# Tuning a minibinder against an HMA domain

The starting design is an 87-residue helical minibinder that rests its second and third helices against an HMA domain-containing protein from Bacteroidota. All structures and binding effects described here are computed, not measured.

Target sequence: MKILKFKTNIMCGSCVANVTPILNQMDVIESWTVDTLSPSKTLIVKAYDSIYSDDLITALKSVGYAADPIG

Starting binder: GNGGGGEEEDLSEEEKLRRLIDELRENIMQLNRMRNMPKERRGFARYLRNNFELYEDYIRRAERAGVDPKLIREAKRLLRRLKRMAQ

Modelled complex:
Amino acid sequence: MKILKFKTNIMCGSCVANVTPILNQMDVIESWTVDTLSPSKTLIVKAYDSIYSDDLITALKSVGYAADPIG
Amino acid sequence: GNGGGGEEEDLSEEEKLRRLIDELRENIMQLNRMRNMPKERRGFARYLRNNFELYEDYIRRAERAGVDPKLIREAKRLLRRLKRMAQ
């Protein structure tokens, strides 16, 4: 189990709804949150060890959002 | 982030609360739009449940800052409705 953190451009509730099916189709993700009200639009992902940051970056990019690993 | 991170804007607590109100309304509408996609709706509801504590924290901060009580009441009403829909 590991925690992945990203700075994103996921800016609002409709943006989150667009990424929700993409993230929820990834069975290795236990949970995720986005603080759309923060400057960094921080995405925090709790997932099994088999996930890579690049998997998330690629998935979000496929629906038009950028994510940069932090922390 | 771009180069304006620290000074880009210092949003007031009222502005943050107004953005939260907009987001809560959008989330309610989005759950409605997902009524024919039960797997996706369930997943989005789970995301919302994971964020309820965060939403409550933004409301509490707005209360401490003295933001208009009418806006506080609206945010709380919308969150209560969203909680019911996302159960």

On binder helix 2, Leu20, Glu23 and Gln30 meet target Leu37, Thr36 and Ala17, respectively. Helix 3 runs from the target helix bearing Val16, Ala17 and Pro21, across the strand from Trp32 to Asp35, to Leu37.

Each design modifies the current lead, the best so far, and is compared with it. Replaced residues always belong to the binder, and the partners they touch belong to the target.

## Design 1

Problem: Glu23 hydrogen-bonds to Thr36. Does changing Glu23 to Lys impair predicted binding?

Solution: Yes, it is impaired, and no reliable pose emerges. A long, positive side chain may suit this spot poorly.

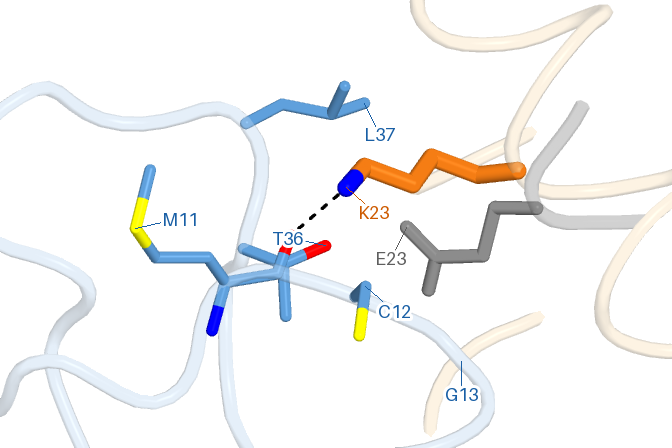
Glu23 to Lys near target Gly13, Thr36 and Leu37, with the old side chain gray, the new one orange and target residues blue. These views use one predicted model apiece and draw its polar contacts as dashes; the text counts only contacts that most of the models share.

## Design 2

Problem: Phe44, on helix 3, lies against Val16 and Ala17. Should Phe44 to Trp be avoided?

Solution: Yes, predicted binding drops. The placement becomes uncertain, perhaps because the double ring is too bulky against the target helix.

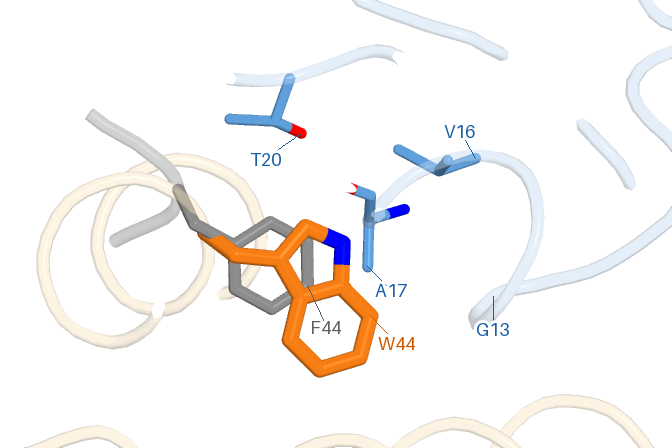
Phe44 to Trp near target Val16 and Ala17.

## Design 3

Problem: Asp10, on helix 1, has no lasting target contact. Determine whether predicted binding rises after Asp10 to Leu.

Solution: No, it stays about flat. Leucine finds no partner either, and the lead stands.

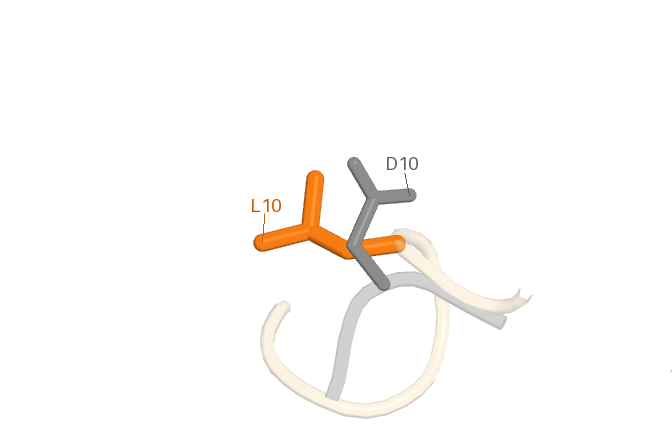
Asp10 to Leu, with no target residue close enough to draw.

## Design 4

Problem: Leu54, on helix 3, rests on Asp35. Does Leu54 to Ile weaken modelled binding?

Solution: No, it strengthens it, and this becomes the current lead. Isoleucine, branched nearer the backbone, touches the same residue, so contacts alone do not explain the gain.

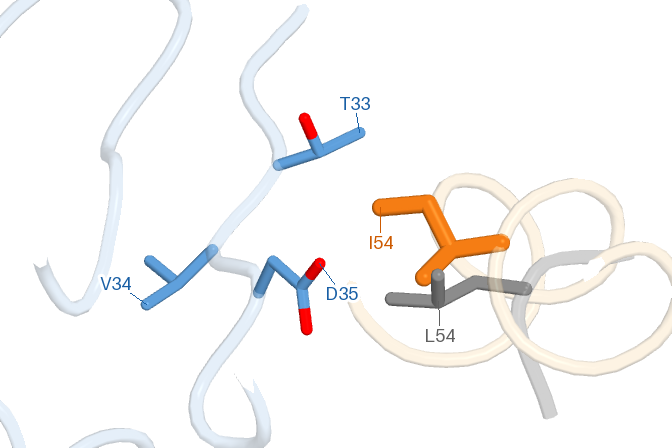
Leu54 to Ile near target Thr33, Val34 and Asp35.

## Design 5

Problem: Gln30 sits against Ala17. Is predicted binding gained or reduced with Gln30 to Leu?

Solution: Gained, by a wide margin, giving a new lead. Leu30 settles on Gly13, while binder Glu26 gains hydrogen bonds to the side chain and backbone of target Ser14. Glycine has no side chain, which probably lets a nonpolar group nestle close.

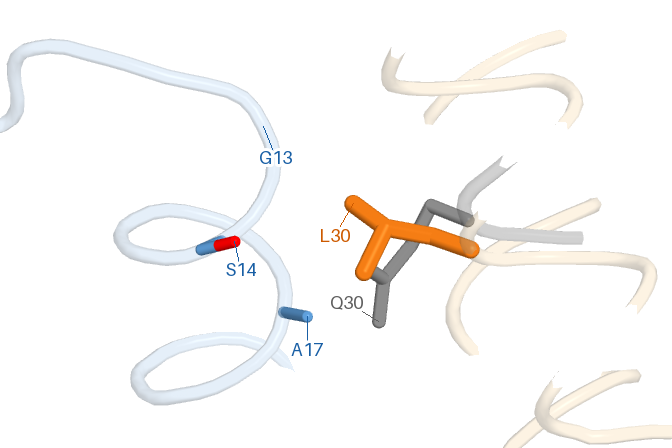
Gln30 to Leu near target Gly13, Ser14 and Ala17.

## Design 6

Problem: Glu23 now hydrogen-bonds to Thr36 and the Gly13 backbone, Phe44 covers Val16 and Ala17, and Ile28 and Glu40 lack steady partners. Evaluate the effect on predicted affinity of Glu23 to Val, Ile28 to Met, Glu40 to Arg and Phe44 to Tyr.

Solution: It increases, and all four replacements enter the current lead. Val23 meets Leu37, Met28 stays uninvolved, and Arg40 grazes Ala17 and Pro21. Tyr44 keeps the ring packing and adds a hydrogen bond to the Gly13 backbone, plausibly through its hydroxyl. Binder Ile54 gains contact with Thr33, while binder Glu26 loses its Ser14 bonds. No single replacement can be credited.

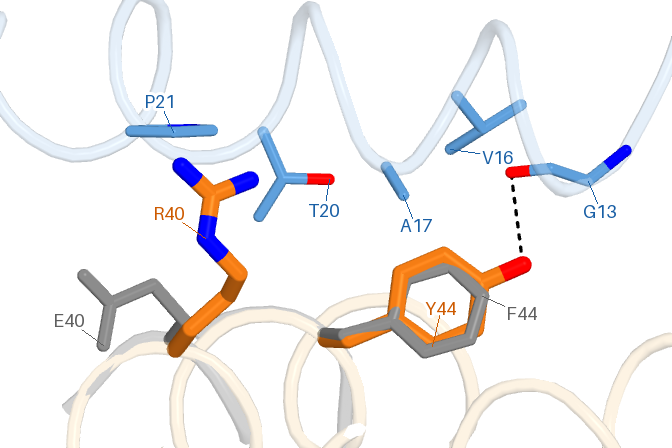
Phe44 to Tyr and Glu40 to Arg near target Gly13, Val16, Ala17 and Pro21.

## Design 7

Problem: Glu8, on helix 1, touches Pro39 and forms a salt bridge with Lys41. Leu20 meets Leu37, Asn50 skims Ser31 to Thr33, and Ile54 covers Thr33 and Asp35. Do Glu8 to Met, Leu20 to Phe, Asn50 to Tyr and Ile54 to Glu together impair predicted binding?

Solution: Yes, severely, leaving no dependable pose. Methionine cannot form the salt bridge, Glu54 may repel Asp35, and the added rings may crowd the interface, but these effects cannot be separated.

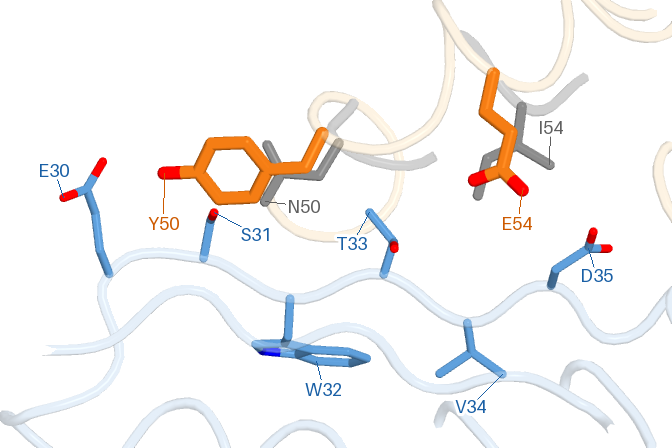
Ile54 to Glu and Asn50 to Tyr, overlaid on the earlier pose near target Ser31 to Asp35.

## Design 8

Problem: Glu8 pairs with Lys41, Glu8 and Glu9 touch Pro39, Glu26 hydrogen-bonds to the Gly13 backbone, and Arg40 grazes Ala17 and Pro21. Should combining Glu8 to Leu, Glu9 to Asp, Glu26 to Leu and Arg40 to Lys be avoided?

Solution: Yes, predicted binding drops sharply. Leu8 and Asp9 disengage, Leu26 only brushes Cys12 and Gly13, and Lys40 skims Ala17. Losing both a salt bridge and a hydrogen bond is a plausible cause.

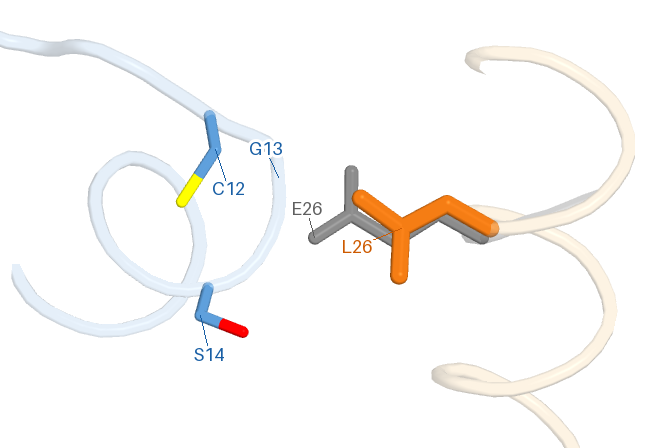
Glu26 to Leu near target Cys12, Gly13 and Ser14.

## Design 9

Problem: Glu9 touches Pro39, Val23 meets Leu37, Leu30 covers Gly13, and Asn51 hydrogen-bonds to the Val34 backbone. Determine whether predicted binding rises after Glu9 to Val, Val23 to Gly, Leu30 to Phe and Asn51 to Glu.

Solution: No, it falls steeply. Val9 and Gly23 lose contact, Phe30 spans Gly13 and Ser14, and Glu51 keeps the backbone bond while reaching Thr33. Binder Tyr44 loses its Gly13 bond, and binder Tyr47 loses its packing and hydrogen bond with Val34. Together the replacements may unseat helix 3.

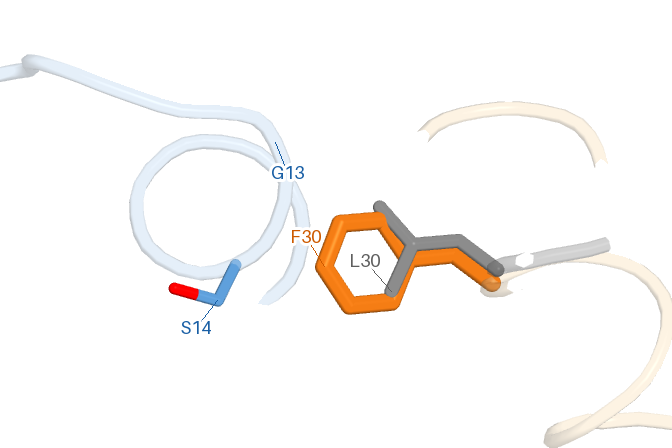
Leu30 to Phe near target Gly13 and Ser14.

## Design 10

Problem: Arg40, on helix 3, lightly touches Ala17 and Pro21. Does Arg40 to Lys alone weaken modelled binding?

Solution: No, it looks unaffected, and the lead stands. Lys40 holds no steady contact, suggesting this replacement was not the main problem in design 8.

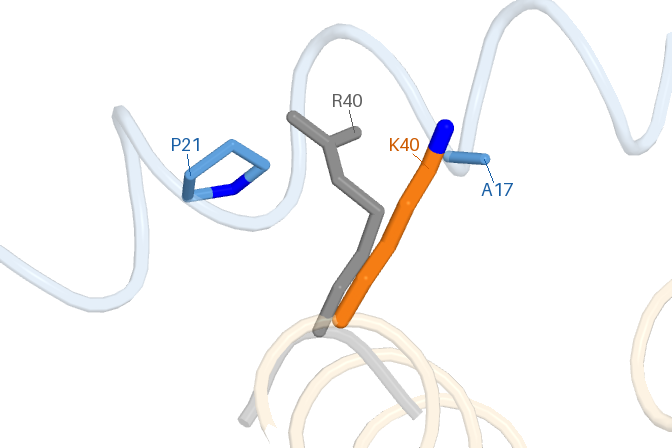
Arg40 to Lys near target Ala17 and Pro21.

## Design 11

Problem: Glu9, on helix 1, leans on Pro39. Is predicted binding gained or reduced with Glu9 to Gln?

Solution: Neither; it is essentially unchanged, so Glu9 stays. Glutamine gives up both the charge and the contact, so neither seems important.

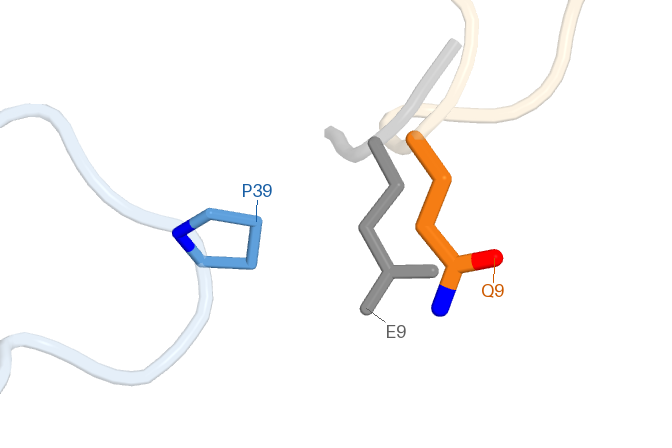
Glu9 to Gln near target Pro39.

## Design 12

Problem: Met34, on helix 2, just reaches Ala17. Evaluate the effect of Met34 to Ser on predicted affinity.

Solution: It decreases. Ser34 makes no lasting contact, but so faint a loss hardly explains the result. Methionine might also support the binder's helix, which serine generally favors less.

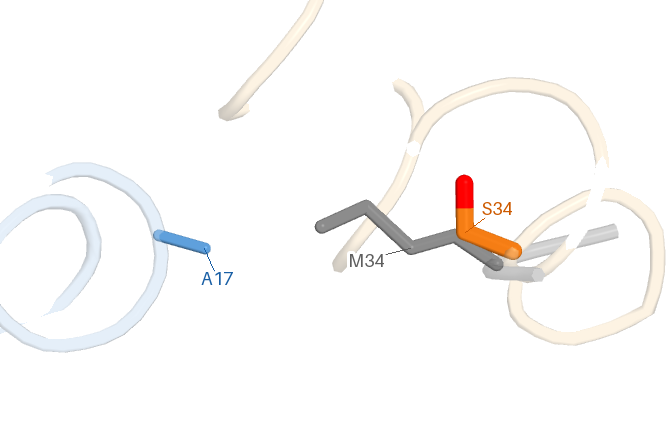
Met34 to Ser near target Ala17.

## Design 13

Problem: Arg40 skims Ala17 and Pro21. Does Arg40 to Ala impair predicted binding?

Solution: No; it is left intact, and the lead is retained. Ala40 has no steady partner, so neither length nor charge appears necessary here.

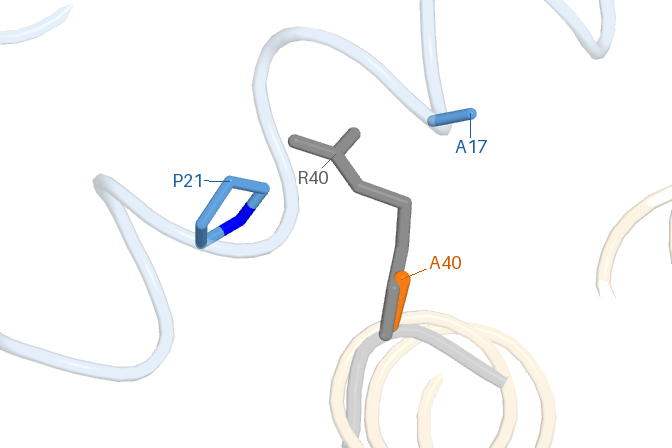
Arg40 to Ala near target Ala17 and Pro21.

## Design 14

Problem: Leu20 lies against Leu37. Should Leu20 to Glu be avoided?

Solution: Yes, predicted binding drops. Glu20 still touches Leu37, and binder Tyr55 joins it there. Pressing a charged group against a nonpolar side chain probably costs more than the extra contact returns.

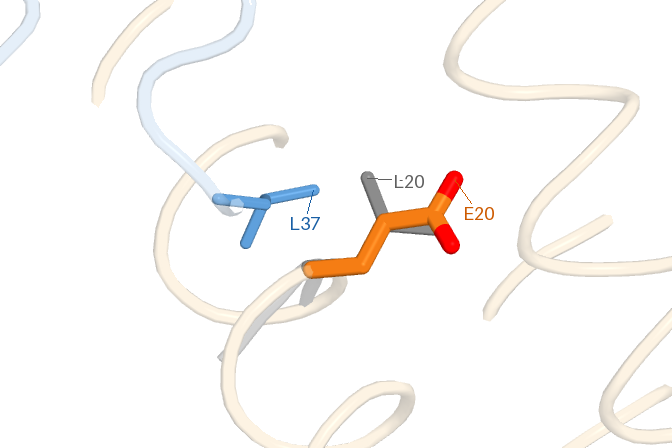
Leu20 to Glu near target Leu37.

## Design 15

Problem: Leu30 covers Gly13. Determine whether predicted binding rises after Leu30 to Lys.

Solution: No, it falls greatly. Lys30 still touches Gly13 and adds a hydrogen bond to Ser14, but binder Tyr44 loses its bond to the Gly13 backbone. As with glutamine, a polar side chain seems a poorer fit than leucine.

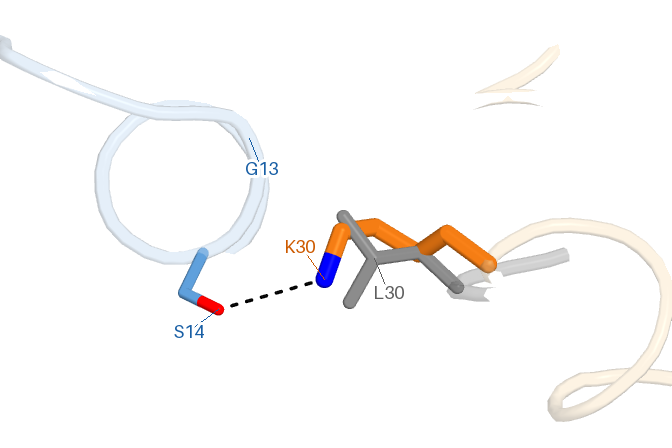
Leu30 to Lys near target Gly13 and Ser14.

## Design 16

Problem: Glu9 rests against Pro39. Does Glu9 to Ile weaken modelled binding?

Solution: No, it looks much the same, and the lead holds. Ile9 makes no steady contact, again suggesting a tolerant position.

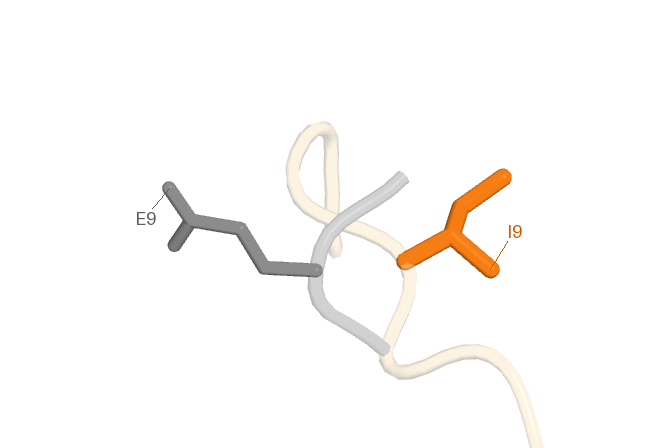
Glu9 to Ile, with no target residue close enough to draw.

## Design 17

Problem: Arg46, on helix 3, hydrogen-bonds to the backbone of target Glu30. Is predicted binding gained or reduced with Arg46 to His?

Solution: Reduced. His46 loses the contact, probably because it is too short to reach that backbone.

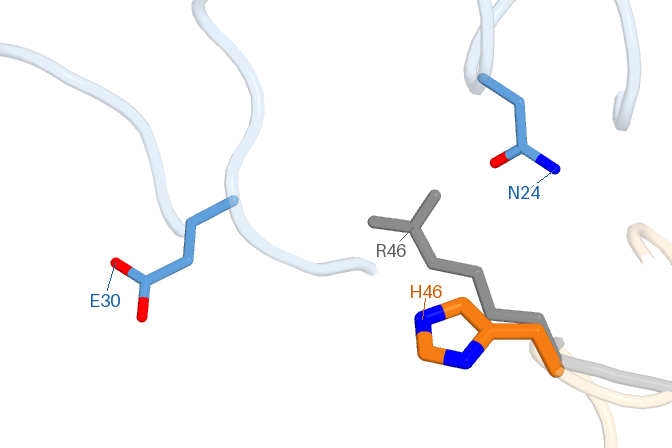
Arg46 to His near target Asn24 and Glu30.

## Design 18

Problem: Glu9 touches Pro39 and Leu30 covers Gly13. Tyr44 lies on Val16 and Ala17, and Tyr47 on Val16, Trp32 and Val34; they hydrogen-bond to the Gly13 and Val34 backbones, respectively. Evaluate the effect on predicted affinity of Glu9 to Asp, Leu30 to Lys, Tyr44 to Gln and Tyr47 to Ala.

Solution: It decreases sharply, and no trustworthy pose remains. Removing both rings likely strips away central packing, but Lys30 alone is already very costly, so their share is unknown.

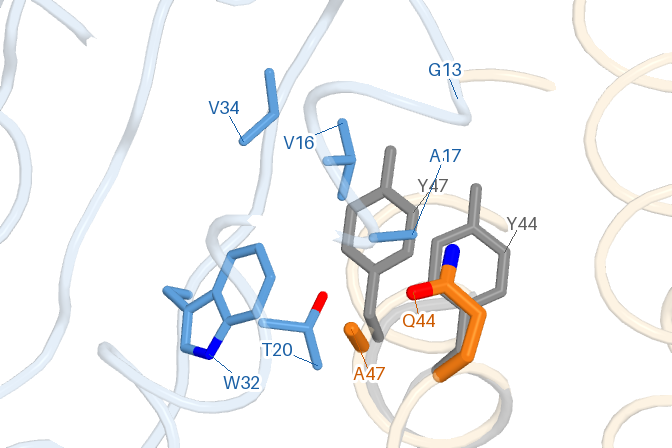
Tyr44 to Gln and Tyr47 to Ala, overlaid on the earlier pose near target Gly13, Val16, Trp32 and Val34.

## What the target wants

Design 6 is the overall best, with a confidently modelled interface and far better predicted binding than the start. It carries Glu23 to Val, Ile28 to Met, Gln30 to Leu, Glu40 to Arg, Phe44 to Tyr and Leu54 to Ile.

Final binder: GNGGGGEEEDLSEEEKLRRLIDVLRENMMLLNRMRNMPKRRRGYARYLRNNFEIYEDYIRRAERAGVDPKLIREAKRLLRRLKRMAQ

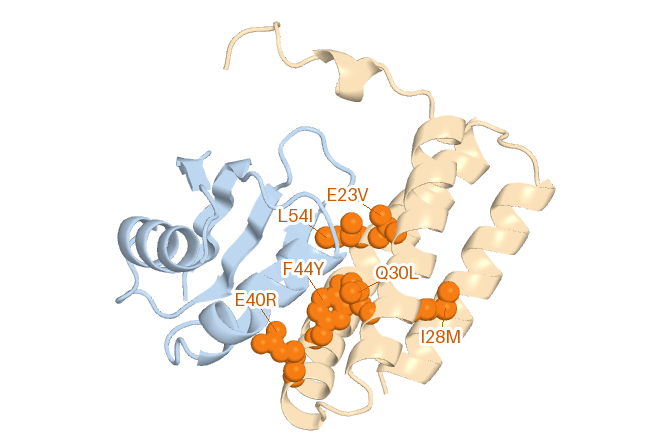
The final complex, with the target pale blue, the binder pale orange and the replaced side chains as orange spheres.

The predictions favor nonpolar binder residues at three spots: Leu30 over target Gly13, Leu20 against target Leu37, and Ile54 on target Thr33 and Asp35. They also favor the long reach of binder Arg46 and keeping Met34, while binder positions 9, 10 and 40 tolerate change.

Other binder residues are supported only by their contacts and by grouped replacements. Tyr44 and Tyr47 combine ring packing with bonds to the target backbone, Glu26 and Asn51 add further backbone bonds, Val23 meets target Leu37, and Glu8 pairs with target Lys41. Tyr58, never replaced, hydrogen-bonds to target Asp35 and lies against it and Leu37.

In the binder, the predictions argue against lysine at 23 or 30, glutamate at 20, serine at 34, tryptophan at 44 and histidine at 46.